Designing a minibinder against Leptolinea MoaD

The binder covers a surface of MoaD made of exposed hydrophobic strand residues, neighbouring loops bearing charged side chains, and the C-terminal tail. This target is molybdenum cofactor biosynthesis protein MoaD from Leptolinea, and the binder is a helical protein of 89 residues. All structures and effects on binding described here come from computation, and none has been measured.

Target sequence: MVNINLHAVFSVETGVKKFRLDIPEGTPAGKAILQIVALYPALRKYWITEDNGLSEHVFVVLNGKDIYTYPEGLQTLLTAEDTLDFFSPLAGG

Starting binder sequence: PSKMVREVVKEFKEEYPEYKNFDQDVLEKIVELLIKYFFEYYEELGDFDDAFDLALDKVQNKYRDSKELQVIVFRLAIILRQKLLKLLN

Predicted structure:
Amino acid sequence: MVNINLHAVFSVETGVKKFRLDIPEGTPAGKAILQIVALYPALRKYWITEDNGLSEHVFVVLNGKDIYTYPEGLQTLLTAEDTLDFFSPLAGG
Amino acid sequence: PSKMVREVVKEFKEEYPEYKNFDQDVLEKIVELLIKYFFEYYEELGDFDDAFDLALDKVQNKYRDSKELQVIVFRLAIILRQKLLKLLN
């Protein structure tokens, strides 16, 4: 299980602030993001670009650190009890 | 600036070396505002995440005409968040 925290507009749009995501050990963070979007389709317009990449309108924080400070970025493998926080920047698209 | 402000800015420059020469006074001011608004909201609301999210939003709005500064605010805030969690636990 991985801990998911949705902040700001993401919690408003989904109606949830915190939940646990049931995913296999070693799932890449990018795949976990897609599973969250599958659970909460309202997030797609905020998180997923037309090219199916990660939008600049979401910051992904793994265990208190910006995911892009990890060498593998979105390919970073998740383990049990990892925490993903999703924050919205203010900048319009 | 307080010890926490200096530590956050130091860690920011260590994690993001491209900003090692960025204006120190601006970085310190951003962290000071984040701390000020966090504790104001925390006193009012009693909830860490609500207070943090509101403080972050308020400071990002102050710099809304600069995408670079909004990202800097966010990156400083994430470092600060870990220190606030340790302080309040």

Each step mutates the best design so far and is compared with it. Mutations are always in the binder.

1. The mutations are D57A, Q60V and F74T. D57 and Q60 only graze the target's tail, while F74 rests on target F59 and F87. Is predicted binding impaired? Not at all; it is greatly enhanced, and all three are carried forward. A57 makes no steady contact, V60 packs on target L90 and A91, and T74 on target F59 and P89. Binder R75 and I78 now reach target F59, and binder R81 reaches target F87. Smaller side chains may let the surfaces settle closer, though no single mutation can be credited.

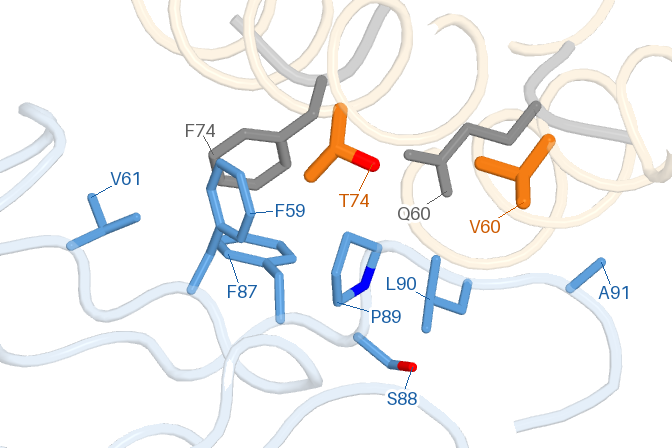
F74T and Q60V near target F59, F87 and P89 to A91, with old side chains gray, new ones orange and target residues blue. The close-ups each come from a single predicted structure, whose polar contacts are dashed; only those that persist from model to model count as bonds in the text.

2. V60W replaces a valine lying against target L90 and A91. Is this a gain or a loss for predicted binding? Seemingly a large loss, so valine stays. W60 touches target P89 and L90. Binder D53 gains a hydrogen bond to the target's A8 backbone, but binder Q70 loses its hold on the tail and binder T74 leaves target P89. The bulky ring probably displaces the tail.

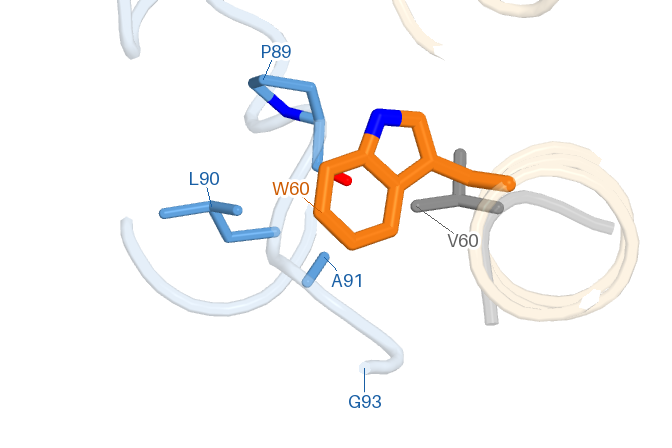
V60W beside target P89, L90 and A91.

3. V60L changes the same valine, which contacts target L90 and A91. Is predicted binding stronger or weaker? Stronger, and L60 is carried forward. It packs on target P89 and A91, although binder Q70 no longer rests on target L90. Leucine plausibly offers extra hydrophobic reach without tryptophan's bulk.

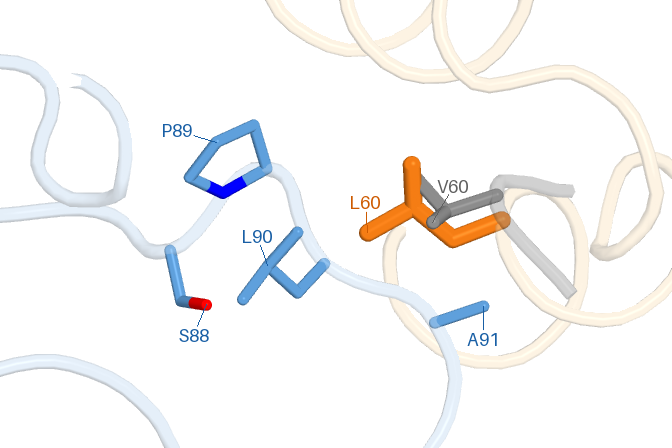
V60L beside target P89, L90 and A91.

4. D53E, R81I and Q82F come together. D53 hydrogen-bonds to and packs on target H7, R81 forms a salt bridge with target D85 and lies on F87, and Q82 touches target G64. Does the variant improve predicted binding? No, it is a large regression and is discarded. The model cannot place this binder reliably, so neither its contacts nor the responsible mutation can be identified.

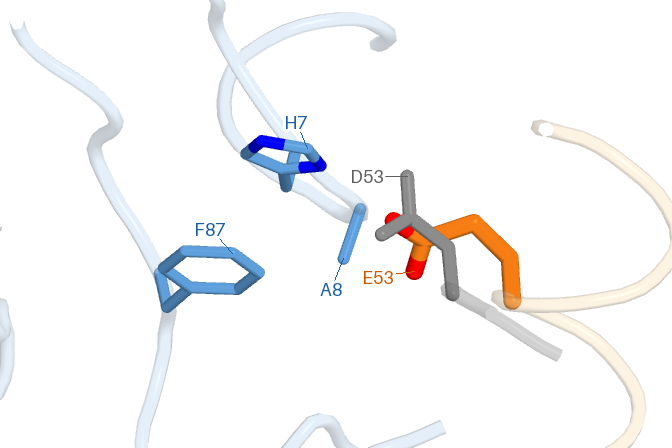
D53E near target H7, A8 and F87.

5. V71F alters a valine that packs on target F59. Is it likely to strengthen binding? Yes, a gain is predicted, and F71 is carried forward. The ring spans target E56, H57, F59 and P89, and binder K67 gains a salt bridge to target E56. A broad aromatic face seems to cover surface that valine cannot reach.

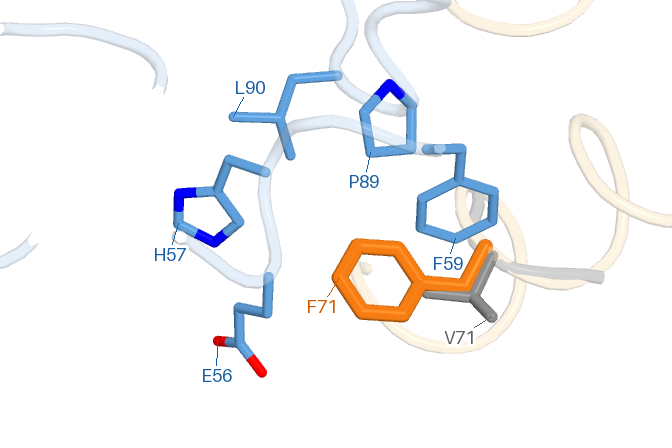
V71F among target E56, H57, F59 and P89.

6. The mutations are F52W, Q70E and F71Y. F52 sits on target F87, Q70 hydrogen-bonds to the target's A91 backbone, and F71 covers target E56, H57, F59 and P89. True or false: these cost the binder some predicted binding. True, much is lost, and the variant is dropped. W52 and E70 keep their contacts, with E70 adding target L90. Y71 stays on target F59 and P89 but trades packing on E56 and H57 for a hydrogen bond to the E56 backbone. These modest shifts do not explain so large a loss.

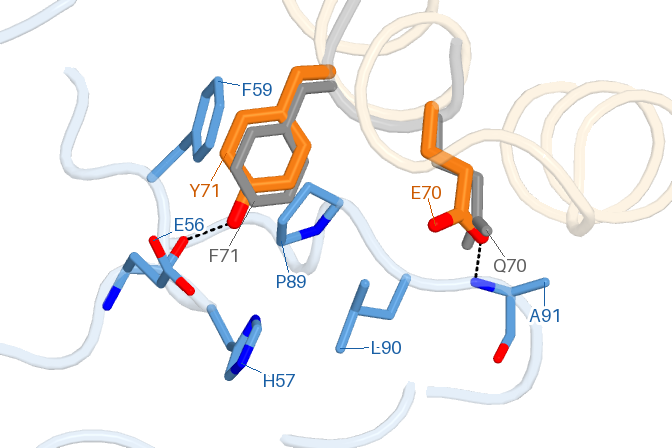
F71Y and Q70E near target E56, H57, F59, P89 and A91.

7. D50Y, F71H and T74V change a salt bridge to target K17, the ring over target E56, H57, F59 and P89, and a threonine on target F59 and P89. Is predicted binding impaired? Yes, severely, so none is kept. Y50 finds no stable partner, H71 misses target H57, and V74 keeps threonine's contacts. Binder Y16 and L56 gain packing, but binder Q70 loses its hydrogen bond and R81 leaves target F87. The lost polar contacts may matter, though the mutations' effects cannot be separated.

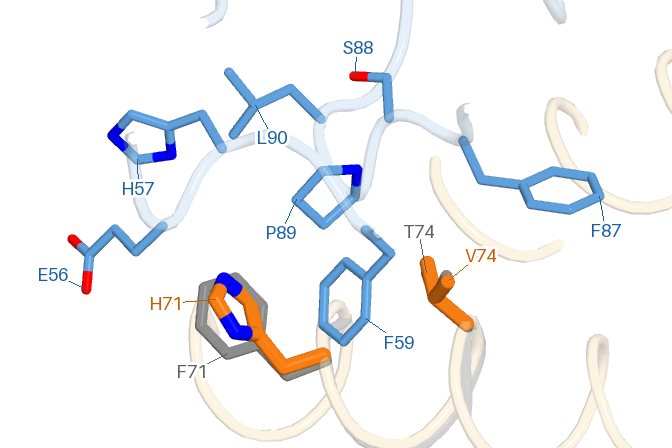
F71H and T74V near target E56, H57, F59 and P89.

8. D53F, Q70N and F71W are combined. D53 hydrogen-bonds to target H7 and the A8 backbone, Q70 bonds to the target's A91 backbone, and F71 covers the patch around target F59. Would you call this a predicted gain or loss? Seemingly a heavy loss, and it is set aside. No dependable arrangement of the complex emerges, so the cause remains open.

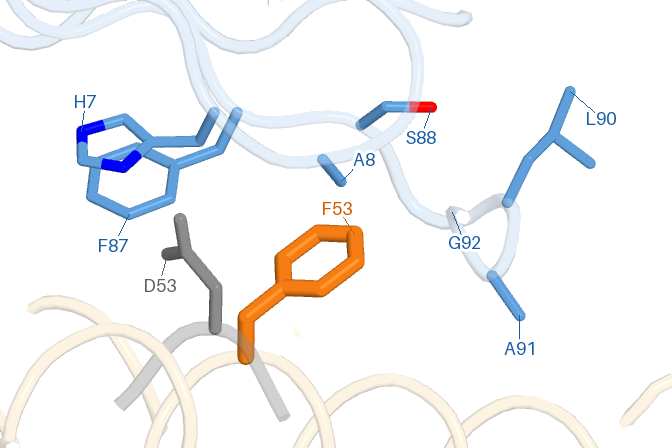
D53F near target H7, A8 and F87.

9. F71I replaces the ring lying across target E56, H57, F59 and P89. Which word fits its predicted binding, stronger or weaker? Weaker, so F71 stays. I71 merely brushes target F59. Like the earlier valine, isoleucine is hydrophobic but branched and apparently unable to span this patch.

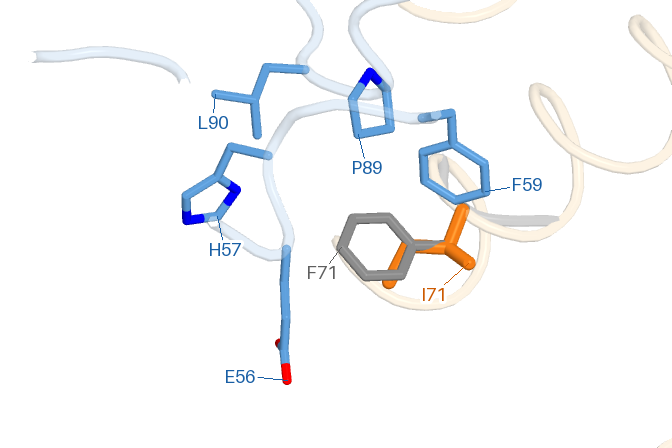
F71I among target E56, H57, F59 and P89.

10. R75H changes an arginine that packs on target F59. Does it represent an improvement in predicted binding? No, a major regression, and R75 stays. H75 touches target F59 and D66, but binder Q70 loses its hydrogen bond and binder F71 leaves target E56. A short, rigid, mostly neutral ring may be a poor substitute for a flexible positive chain.

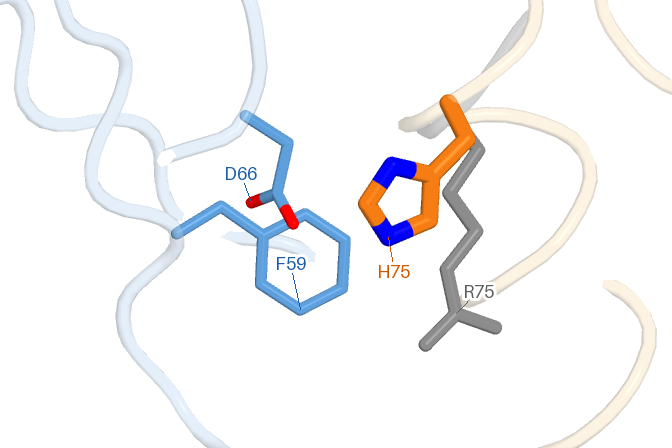
R75H beside target F59 and D66.

11. The mutations are Y16H, D53E and R75Q. Y16, in a binder loop, hydrogen-bonds to target D66, D53 holds target H7 and A8, and R75 lies on target F59. Are they likely to strengthen binding? No, they are predicted to weaken it sharply and are discarded. The binder's placement is too uncertain to read contacts. D53E also appears in step 4, which makes it a suspect, but it is never tried alone.

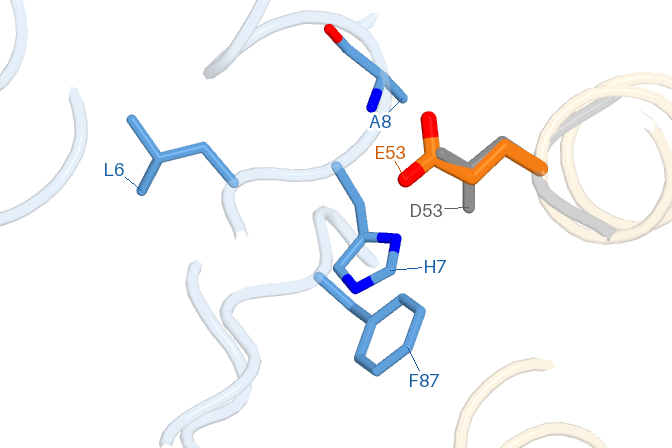
D53E near target H7, A8 and F87, with the variant laid onto the earlier design's pose.

12. K67E reverses the charge of a lysine that forms a salt bridge with target E56 and a hydrogen bond with target H57. True or false: this costs predicted binding. False; it is retained at about the same level, and without a gain K67 stays. E67 sits near the like charge of target E56, yet still bonds to H57 and also packs on it. The salt bridge may contribute little, or the new packing may compensate.

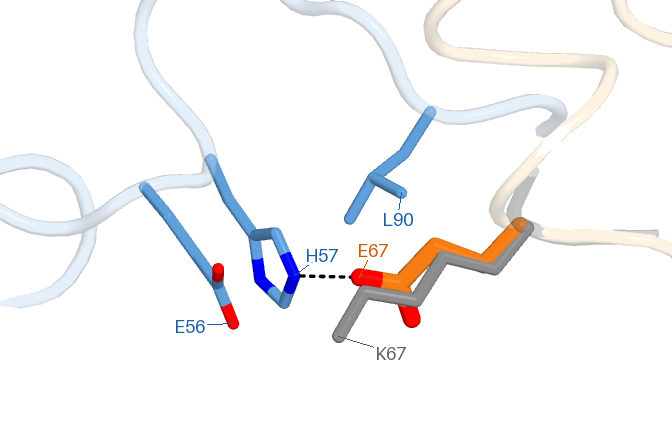
K67E beside target E56 and H57.

13. D53S shortens the aspartate that bonds to target H7 and the A8 backbone. Is predicted binding impaired? Yes, badly, and D53 stays. S53 scarcely reaches either partner, while binder F71 slips off target F59 and binder R81 off target F87. The carboxylate's hydrogen bonds seem to position the wider interface.

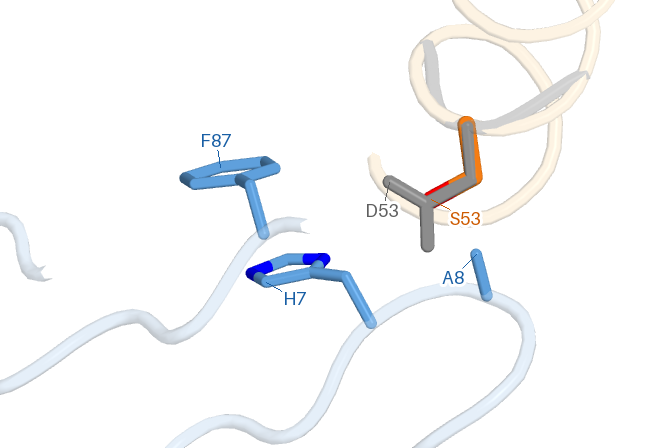
D53S near target H7, A8 and F87.

14. Q70N removes one methylene from the glutamine bonded to the target's A91 backbone. Is that a gain or a loss in the prediction? Seemingly a large loss, so Q70 stays. N70 only skims target P89, and binder F71 loses target E56, F59 and P89. The amide is the same, so reach is the likely problem. The longer glutamate in step 6 keeps this bond.

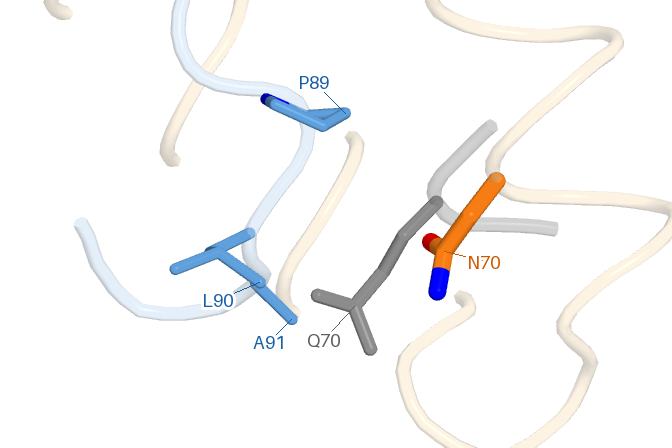
Q70N near target P89, L90 and A91.

15. D53H puts a ring in place of the aspartate holding target H7 and A8. Stronger or weaker predicted binding? Much weaker, and it is rejected. The model finds no trustworthy way to seat the binder. Together with the other substitutions here, this suggests that the site needs both aspartate's size and its hydrogen-bonding pattern.

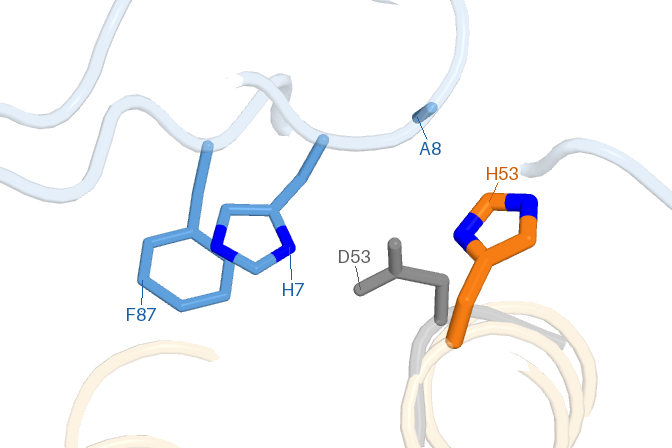
D53H near target H7, A8 and F87.

16. R81L replaces the arginine that pairs with target D85 and lies on target F87. Is this an improvement in predicted binding? No, a steep regression, so R81 stays. L81 has no salt bridge and hardly meets target F87. Arginine probably serves twice, with a charged tip for the acid and a long chain for the ring.

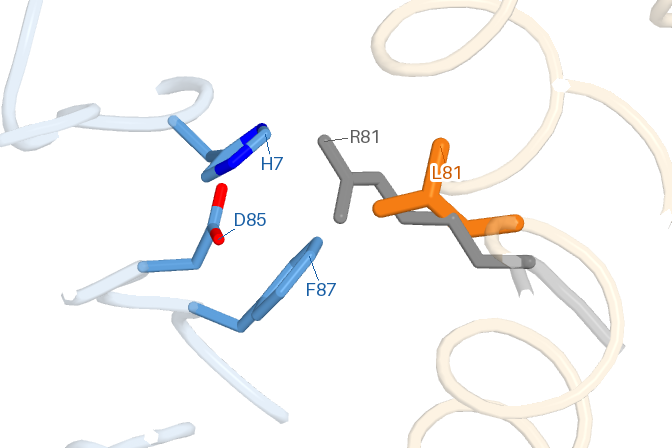
R81L near target H7, D85 and F87.

17. R75K changes the arginine resting on target F59. Is it likely to strengthen binding? No, it is predicted to be about neutral, and R75 stays. K75 packs on target F59 too. Given the histidine result, a long, flexible, positive chain seems to matter more than arginine's particular tip.

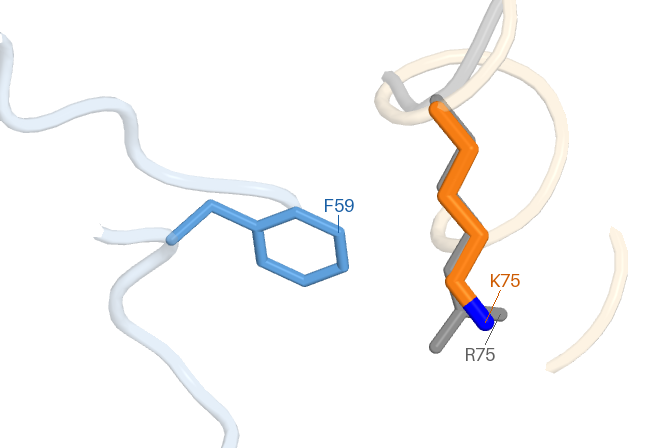
R75K beside target F59.

18. Q82R lengthens a glutamine that touches target G64. True or false: it costs some predicted binding. False; binding is essentially unchanged in the model, and Q82 stays. R82 keeps that contact, hydrogen-bonds to the target's G64 backbone and packs on target K65. These additions bring no evident benefit, perhaps because they must compete with water.

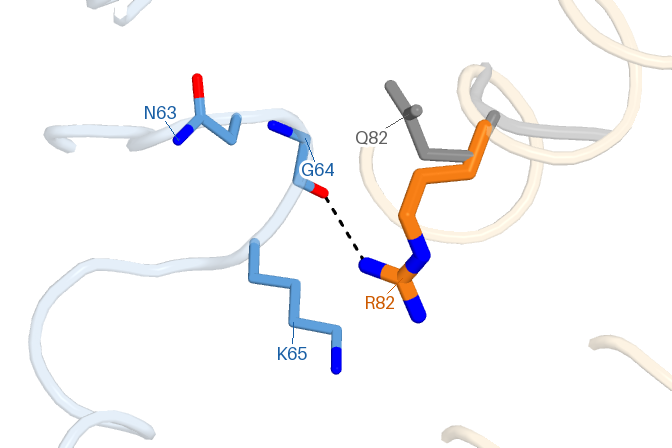
Q82R beside target G64 and K65.

19. D49H replaces an aspartate that forms a salt bridge with target K18. Is predicted binding impaired? No, it is preserved without improving, so D49 stays. H49 bonds to the target's L6 backbone and packs on target H7 and K17. Binder Y16 gains packing on target D66, binder Q70 and F71 gain target L90, and F71 loses target F59. The gains and losses may simply balance.

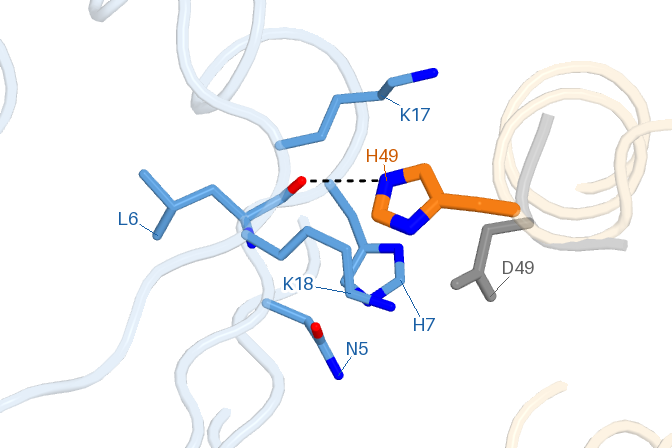
D49H near target L6, H7, K17 and K18.

The best design overall is the one from step 5, which differs from the start by D57A, Q60L, V71F and F74T. It is predicted to bind far better than the starting design, and its interface is modelled with confidence.

Final binder sequence: PSKMVREVVKEFKEEYPEYKNFDQDVLEKIVELLIKYFFEYYEELGDFDDAFDLALAKVLNKYRDSKELQFIVTRLAIILRQKLLKLLN

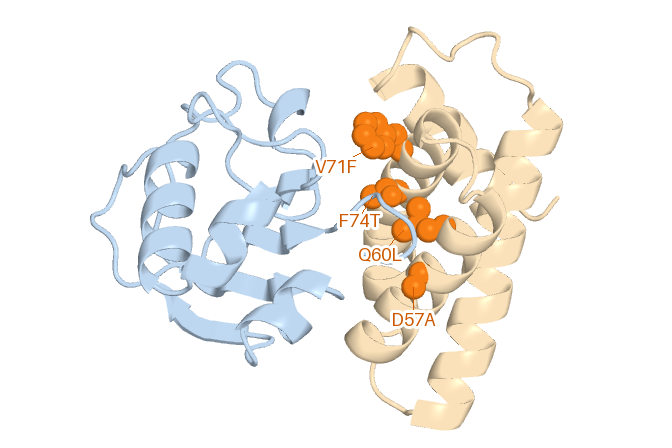
The whole final complex, with the target pale blue, the binder pale orange and side chains that differ from the start shown as orange spheres.

The predictions favor a binder that covers the target's F59, F87 and P89 with well-fitted side chains. Binder position 71 does best with phenylalanine, ahead of valine or isoleucine, and position 60 with leucine, ahead of valine and far ahead of tryptophan. Binder F52, T74 and I78 complete this packing, though their individual contributions are untested. Position 75 accepts arginine or lysine over target F59, but not histidine.

Around that patch, the predictions favor precise polar partners: binder D53 for target H7 and the A8 backbone, Q70 for the target's A91 backbone, and R81 for target D85 and F87. Binder positions 49, 67 and 82 tolerate the substitutions tried, so a salt bridge or an extra hydrogen bond is not automatically valuable. The changes to avoid are replacing D53, shortening Q70, swapping R81 for a short hydrophobic residue, and crowding the target's tail with a bulky ring at position 60.